The target is the carboxypeptidase regulatory-like domain-containing protein from Planctopirus, and the binder is a nanobody.

Target sequence: MFRSMFVAFVCSALLMNAGCGSADRGPQAQLTGKVTFSGQPVPEGVVQLSKVGGGAGASANISADGSFSVVLVDPLPPGEYLVLIVPPTIEDNSNPNSPPVQKPKEMEQIPPRYGNAKTSPLKVTLKEGANTADFALEPEKK
Starting nanobody: QVQLQESGGGLVQPGGSLRLSCAASGTTRSLIKMGWYRQAPGKERELVASILGLFDTDYAESVEGRFTISRDNVKNTLYLQMNSLKPEDTAMYYCRDEFSGSWGQGTQVTVSS

Backbone model:
């Protein structure tokens, strides 16, 4: 009359322990918006946020209509963020004597200054909860 | 949570080259600043190279000019090209997402005759 059910024992422990802690990390912010160049959508690339003072950051791909969304499971703390806009990388296989290297795709729509932390003029201040900001990129000065 | 997996380590002769890769998966939206670290037996883990975005790189003095950090922001992969390898480069190499603090499990690099 004694059936040992030790084999079915594993699933219940995982369920009890997995639900114990919430992933609440304090105040959270999310950001959506669009990236344009001379009034037109930037069709690809990455929006990158780096918190001033360090310690936090996030990125999102730019969709074909120029939209991006930095939302989700790992939310941003509120505060001031430096914004970088970078092109996607591509592989350069032109030298057969070396491994492929990654380089940024050349894009007129993403002037290089926006992709460099020392030169990007873009900033955003995030409040707790949902934020919206658009980034209008400008050509390099002549 | 981001998950990081290094690869590309191995045994190489002095003067040789290796290319390390760090594949990122899971929640990758925090991947803005990343780094390569190494730990030799009996030594503290040390920063080798870091990258912020695509263009802002820093290197330990001992590897500058020989190692190049780069990334593929489409595949979410971090790279370390290691040239002119020396026996003192022998270590376990780790990638790190600097903002979340997540580490990979490491890949061994051994430079020996």
């Amino acid at each position: 009359m004694f059936r040992s059910m030790f084999v079915a024992f594993v699933c219940s422990a995982l369920l009890m322990n997995a639900g114990c802690g919430s992933a609440d990390r304090g105040p959270q912010a999310q950001l959506t918006g669009k990236v344009t160049f001379s009034g037109q959508p930037v069709p690809e690339g990455v929006v990158q946020l780096s918190k001033v003072g360090g310690g936090a950051g996030a990125s999102a791909n730019i969709s074909a209509d120029g939209s991006f969304s930095v939302v989700l499971v790992d939310p941003l703390p509120p505060g001031e963020y430096l914004v970088l806009i970078v092109p996607p990388t591509i592989e350069d296989n032109s030298n057969p004597n070396s491994p492929p290297v990654q380089k940024p795709k050349e894009m007129e729509q993403i002037p290089p200054r926006y992709g460099n932390a020392k030169t990007s003029p873009l900033k955003v201040t995030l409040k707790e909860g949902a934020n919206t900001a658009d980034f209008a990129l400008e050509p390099e000065k002549k | 949570q981001v998950q990081l997996q290094e690869s590309g380590g191995g045994l190489v002769q002095p003067g040789g080259s290796l290319r390390l890769s760090c594949a990122a998966s899971g929640t990758t939206r925090s991947l803005i600043k990343m780094g390569w670290y190494r730990q030799a037996p009996g030594k503290e883990r040390e920063l080798v190279a870091s990258i912020l975005g695509l263009f802002d790189t820093d290197y330990a003095e001992s590897v500058e000019g020989r190692f190049t950090i780069s990334r593929d922001n489409v595949k979410n992969t971090l790279y370390l090209q290691m040239n002119s390898l020396k026996p003192e480069d022998t270590a376990m190499y780790y990638c790190r997402d600097e903002f979340s603090g997540s580490w990979g499990q490491g890949t061994q690099v051994t430079v020996s005759s």

Everything below, structures and outcomes alike, is computed rather than measured, and no assay has tested whether any of these designs binds. Residues are numbered sequentially along each chain.

Trial 1 puts isoleucine in place of Thr28 in CDR1 and asparagine in place of Phe55 in CDR2. The result is a predicted loss, so the starting design remains the current lead. In that design Thr28 only grazes target Ser59, while Phe55 lies against target Pro104 and Gly115. With both substitutions the model no longer settles on a confident placement. Asparagine is smaller and more polar than phenylalanine, so it probably covers the proline less well, but the trial doesn't separate the two changes.

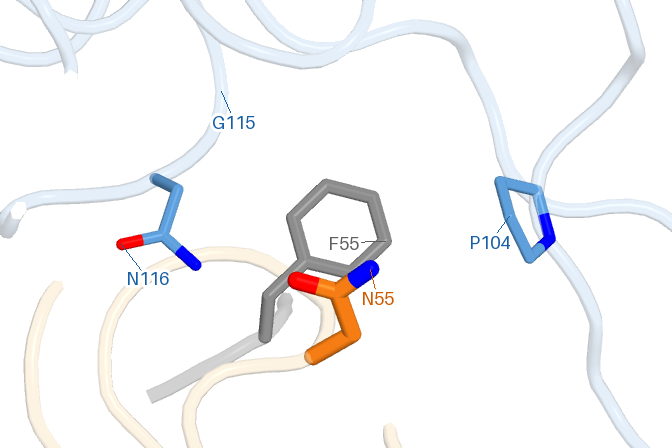
Asparagine in place of Phe55, with the old side chain in gray, the new one in orange and target residues Pro104, Gly115 and Asn116 in blue. The close-ups each come from a single predicted structure, whose polar contacts are dashed; the text goes by what most predictions agree on, which may be fewer bonds.

Trial 2 makes two substitutions in CDR2: histidine in place of Leu52 and tyrosine in place of Phe55. It brings a predicted gain, and the double variant becomes the current lead. Leu52 had little contact with the target; His52 hydrogen-bonds to target Ser50 and rests on Ala117. Tyr55 keeps the contacts with Pro104 and Gly115 and adds Asn116. Nearby, Leu54 now also reaches Pro87, and Asp56 exchanges a hydrogen bond to the backbone of Ala117 for a salt bridge with Lys118. Tyrosine keeps the aromatic ring and adds a polar group, which may suit a site where a proline sits near an asparagine. How much each substitution contributes is unknown.

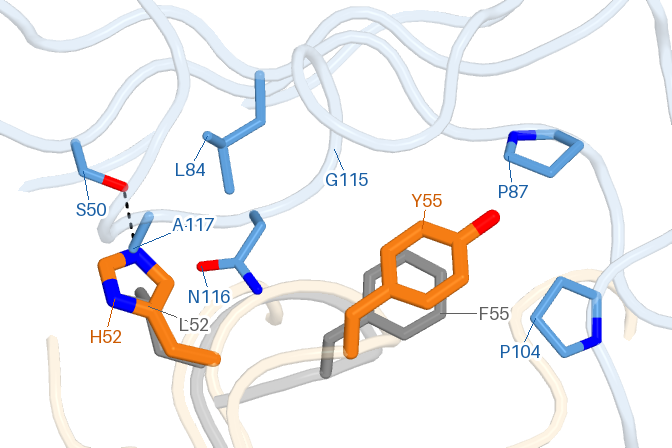
Tyrosine in place of Phe55 and histidine in place of Leu52, with target residues Ser50, Leu84, Pro87, Pro104, Gly115, Asn116 and Ala117.

Trial 3 introduces glycine in place of Leu54 and asparagine in place of Asp56, both in CDR2. This is a large predicted loss, and the lead from trial 2 stands. There, Leu54 nestles among target Val86, Pro87, Thr89 and Pro104, and Asp56 pairs with Lys118. Neither new residue has a confidently modelled position. Glycine has no side chain to cover that mostly greasy patch, a likely part of the problem, though the asparagine changes at the same time.

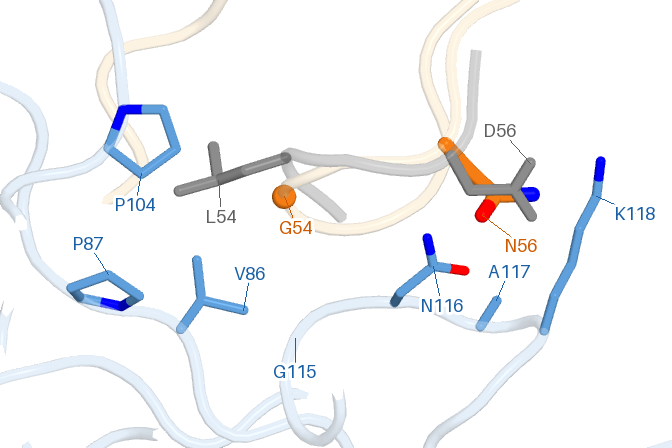
Glycine in place of Leu54 and asparagine in place of Asp56, near target residues Val86, Pro87, Pro104, Gly115, Asn116, Ala117 and Lys118.

Trial 4 combines alanine in place of Arg29 in CDR1 with histidine in place of Leu54. Again the predicted loss is large, and the current lead doesn't change. Arg29 bonds to target Ser59 through its backbone, while Leu54 fills the patch around Val86, Pro87, Thr89 and Pro104. Confidence in the binding arrangement disappears with the pair. Histidine is more polar than leucine and so probably a poorer match for that patch; the share due to alanine can't be told.

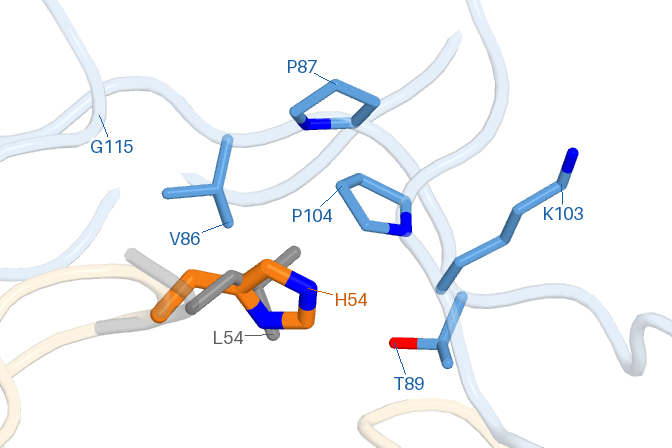
Histidine in place of Leu54, with target residues Val86, Pro87, Thr89, Lys103, Pro104 and Gly115.

Trial 5 places methionine at Gly53 in CDR2 and leucine at Phe99 in CDR3. A large predicted loss follows, and the lead is kept. Gly53 passes close to target Gln48, Leu84 and Gly115 with little real contact, whereas Phe99 covers Ser50, Ala56 and Gly57. No reliable arrangement is modelled for the variant. Methionine is far bulkier than glycine and may crowd a tight spot, but the loss of the ring at position 99 could matter as much.

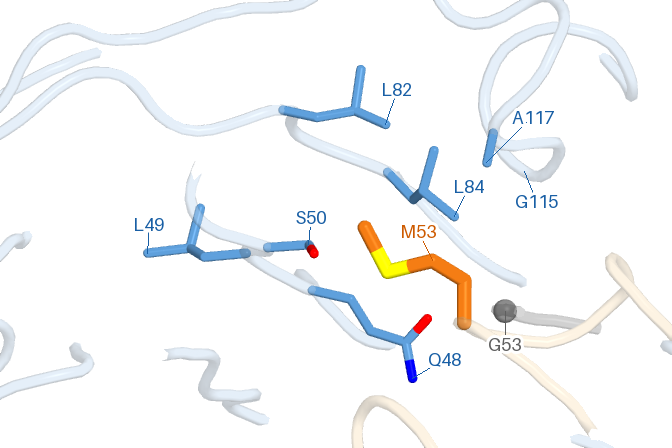
Methionine in place of Gly53, with target residues Gln48, Leu49, Ser50, Leu82, Leu84, Gly115 and Ala117.

Trial 6 tests isoleucine in place of Ser30 in CDR1 together with glutamate in place of Asp58 in CDR2. The outcome is a large predicted loss, leaving the same lead. Ser30 has only slight contact with target Gly57, and Asp58 forms a salt bridge with Lys118. Glutamate carries the same charge as aspartate, and Ser30 contributes little, so the contacts don't explain why the confident placement is lost.

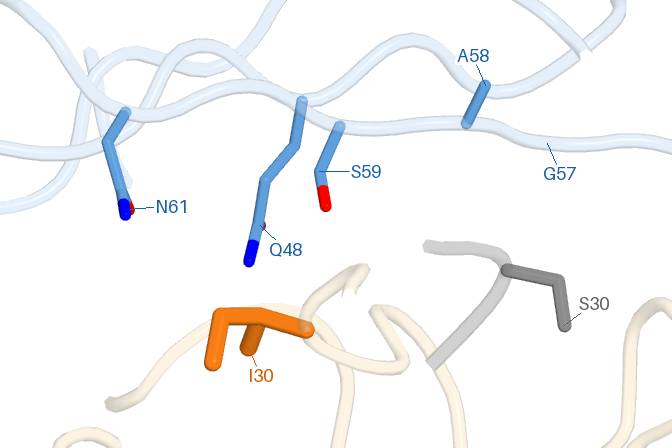
Isoleucine in place of Ser30, laid onto the earlier design's pose, with target residues Gln48, Gly57, Ala58, Ser59 and Asn61.

Trial 7 pairs asparagine in place of Asp56 with tyrosine in place of Phe99. It gives a predicted gain and a new current lead. Asn56 hydrogen-bonds to target Asn116 and, through its side chain, to the backbone of Ala117. Tyr99 keeps the contacts with Ser50, Ala56 and Gly57 and adds a hydrogen bond to Ser50. The price is both salt bridges with Lys118, from positions 56 and 58. An uncharged amide seems well suited to the polar surroundings of Asn116, though the two substitutions aren't tested apart. Asn56 also appears in trial 3, so it evidently can be accommodated when Leu54 is present.

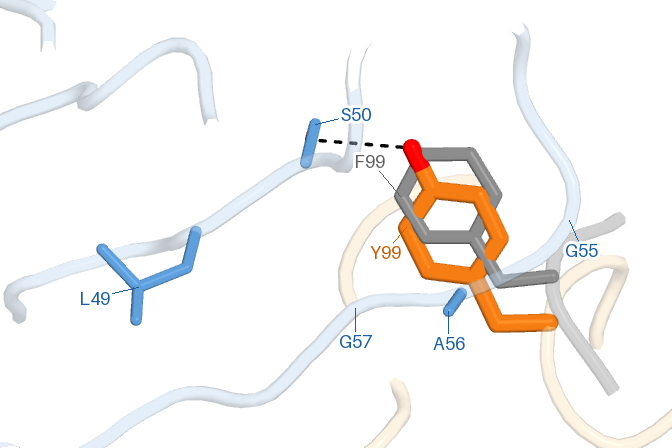
Tyrosine in place of Phe99, with target residues Leu49, Ser50, Gly55, Ala56 and Gly57.

Trial 8 substitutes aspartate for Gly53 and arginine for Tyr55. The predicted loss is large, and the lead from trial 7 carries on. Gly53 merely brushes target Gln48 and Leu84; Tyr55 lies on Pro104 and Gly115. The variant has no confident pose to compare. Arginine gives up the aromatic ring and brings a charge, which probably suits the proline less well, while aspartate adds a second charge beside it.

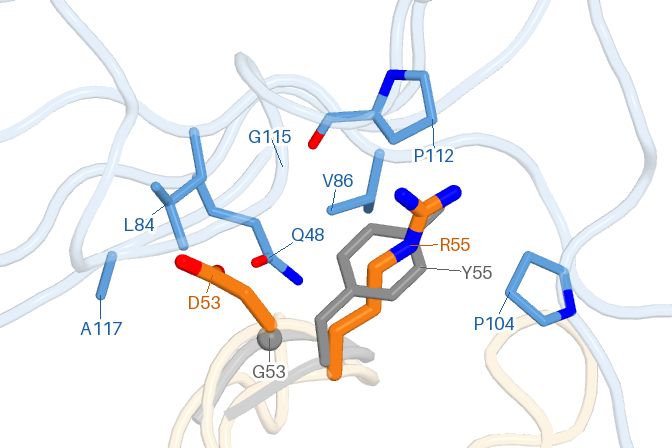
Arginine in place of Tyr55 and aspartate in place of Gly53, laid onto the earlier design's pose, with target residues Gln48, Leu84, Val86, Pro104, Pro112, Gly115 and Ala117.

Trial 9 puts serine in place of Arg29 and leucine in place of His52, which restores the starting residue at position 52. The pair earns a predicted gain and becomes the current lead. Ser29 retains the backbone hydrogen bonds to target Ser59, and its side chain bonds to Asp74 instead of to the backbone of Val71, as Arg29 did. Leu52 gives up histidine's bond to Ser50 and only skims Leu84 and Ala117. A small polar side chain appears sufficient at position 29, but which substitution drives the gain is unresolved.

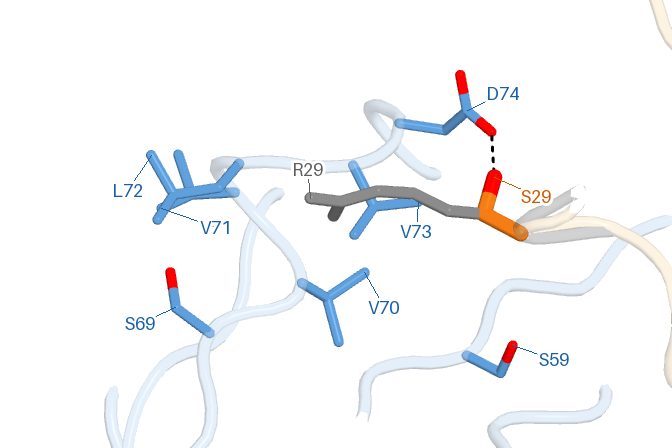
Serine in place of Arg29, with target residues Ser59, Ser69, Val70, Val71, Leu72, Val73 and Asp74.

Trial 10 brings in lysine in place of Ser29 and leucine in place of Asn56. It is a large predicted loss, and the lead is unchanged. Here the contacts can still be read. Lys29 keeps the backbone bonds to target Ser59 but not the side-chain bond to Asp74. Leu56 loses the hydrogen bonds to Asn116 and the backbone of Ala117, and leans on Lys118 instead. Leucine's side chain can't hydrogen-bond, which fits the loss at position 56; lysine's part remains open.

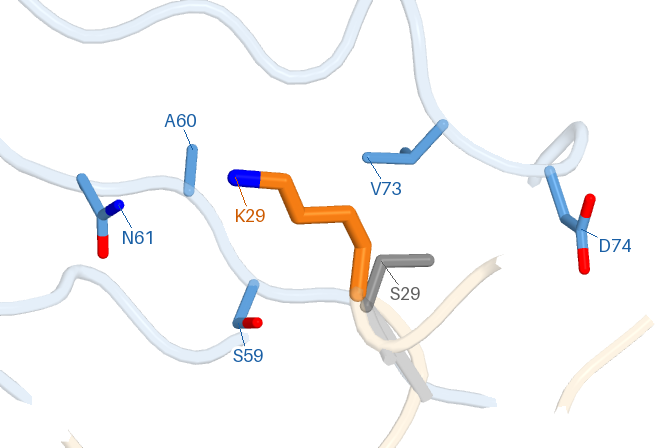
Lysine in place of Ser29, with target residues Ser59, Ala60, Asn61, Val73 and Asp74.

Trial 11 carries tyrosine in place of Asn56 and isoleucine in place of Tyr99. Another large predicted loss results, and the lead holds. Asn56 supplies the hydrogen bonds to target Asn116 and Ala117, and Tyr99 bonds to Ser50 while covering Ala56 and Gly57. Neither replacement is placed with confidence. Isoleucine has neither a ring nor a polar group to replace what Tyr99 offers, a plausible cause alongside the larger residue at position 56.

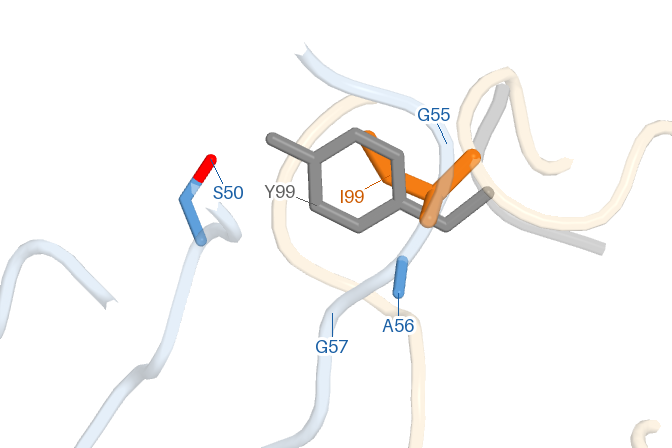
Isoleucine in place of Tyr99, with target residues Ser50, Gly55, Ala56 and Gly57.

Trial 12 returns phenylalanine to position 55 in place of Tyr55 and sets proline in place of Tyr99. The predicted loss is large, so the lead stays. Tyr55 touches target Pro104, Gly115 and Asn116, and Tyr99 has the contacts just described; the variant yields no dependable pose. Since the starting design is modelled confidently with Phe55, Pro99 is the likelier culprit, though not a proven one.

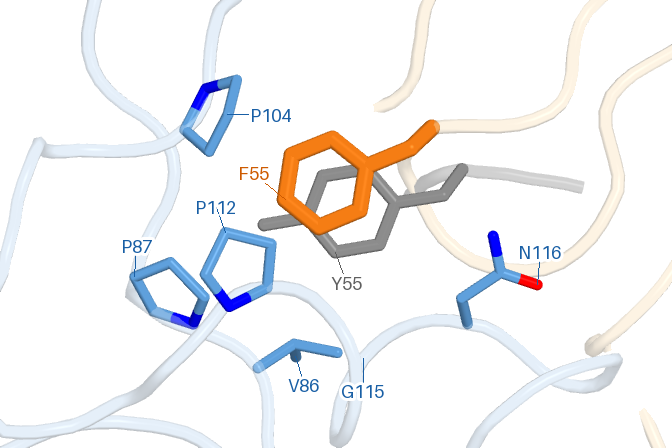
Phenylalanine in place of Tyr55, with target residues Val86, Pro87, Pro104, Pro112, Gly115 and Asn116.

Trial 13 swaps in lysine for Leu54 and arginine for Tyr99. This too is a large predicted loss, with no change of lead. The substitutions replace the side chain facing target Val86, Pro87, Thr89 and Pro104 and the one facing Ser50, Ala56 and Gly57, and the modelled placement becomes unreliable. Both put a positive charge where the contacts are largely uncharged, a probable mismatch.

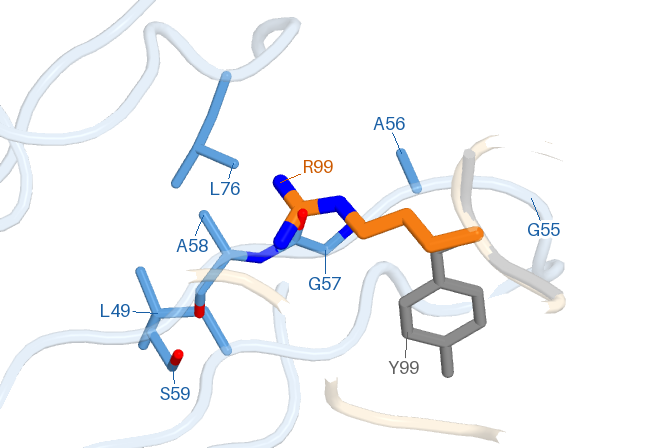
Arginine in place of Tyr99, laid onto the earlier design's pose, with target residues Leu49, Gly55, Ala56, Gly57, Ala58, Ser59 and Leu76.

Trial 14 changes CDR1 twice, with tyrosine in place of Thr27 and phenylalanine in place of Ser29. It ends in a large predicted loss, and the lead persists. Thr27 has marginal contact with target Asp74, to which Ser29 hydrogen-bonds. The model can't position the variant with confidence. Phenylalanine's side chain can't make that hydrogen bond, and it is much larger than serine; tyrosine's effect can't be separated.

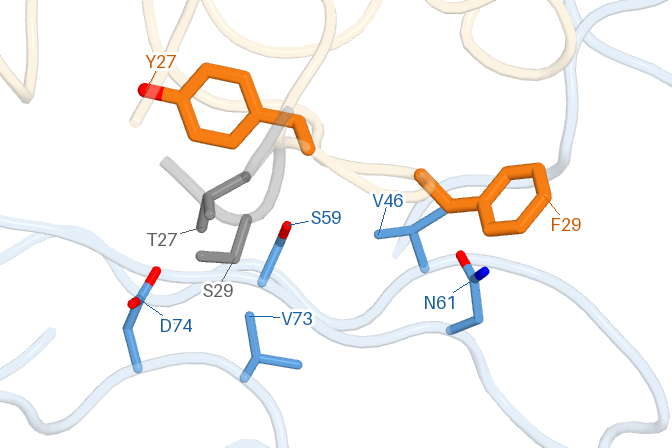
Phenylalanine in place of Ser29 and tyrosine in place of Thr27, laid onto the earlier design's pose, with target residues Val46, Ser59, Asn61, Val73 and Asp74.

Trial 15 has proline in place of Leu54 and asparagine in place of Tyr99. The predicted loss is large, and the lead is retained. Leu54's contacts with target Val86, Pro87, Thr89 and Pro104 and Tyr99's with Ser50, Ala56 and Gly57 have no confident counterpart in the variant. Asparagine is polar but lacks the ring, so polarity alone may not be enough at position 99.

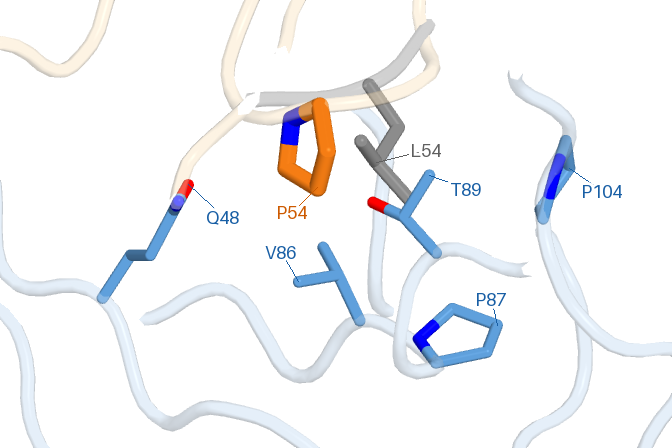
Proline in place of Leu54, with target residues Gln48, Val86, Pro87, Thr89 and Pro104.

The best design overall is the one from trial 9. It differs from the start by Ser29, Tyr55, Asn56 and Tyr99, and the predicted gain over the start is large.

Final nanobody: QVQLQESGGGLVQPGGSLRLSCAASGTTSSLIKMGWYRQAPGKERELVASILGLYNTDYAESVEGRFTISRDNVKNTLYLQMNSLKPEDTAMYYCRDEYSGSWGQGTQVTVSS

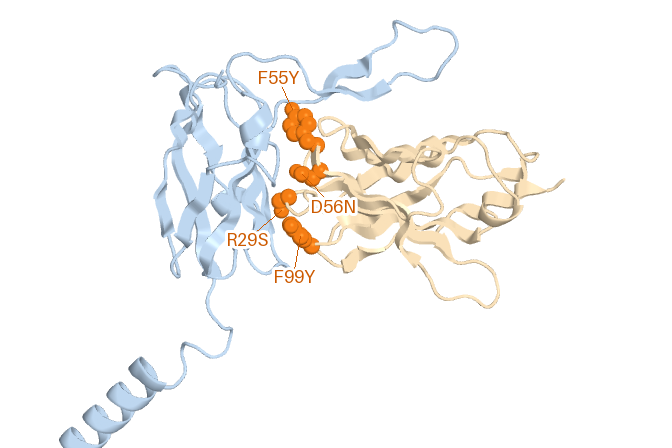
The whole final complex, with the target in pale blue, the nanobody in pale orange and the side chains that differ from the start as orange spheres.

The predictions favor a binder that meets three neighboring surfaces of this target. At Val86, Pro87, Thr89 and Pro104 they favor a greasy side chain: Leu54 is in every lead, and glycine, histidine, lysine and proline there all come with large losses, each alongside another change. Beside it, position 55 favors an aromatic residue against Pro104 and Gly115. Tyrosine is in the best design and phenylalanine is workable, while asparagine and arginine accompany losses.

At Asn116 and Ala117, position 56 favors a compact hydrogen-bonding side chain. Asparagine serves in the best design and aspartate in earlier ones; leucine and tyrosine coincide with large losses. At Ser50, Ala56 and Gly57, position 99 favors an aromatic ring, preferably tyrosine with its added hydrogen bond. Leucine, isoleucine, proline, arginine and asparagine are all best avoided there, with the caution that none was tried alone.

Position 29 bonds to Ser59 through its backbone, and serine adds a bond to Asp74. Arginine also works, but alanine, lysine and phenylalanine appear only in losing pairs. Gly53 is best left alone, since methionine and aspartate both accompany large losses. Position 52 looks tolerant, as histidine and leucine each arrive with a gain. Framework residues Asp72 and Asn73, which hydrogen-bond around Thr89, and Ile32, which covers Gln48 and Gly57 to Ser59, are untested and sensible to keep.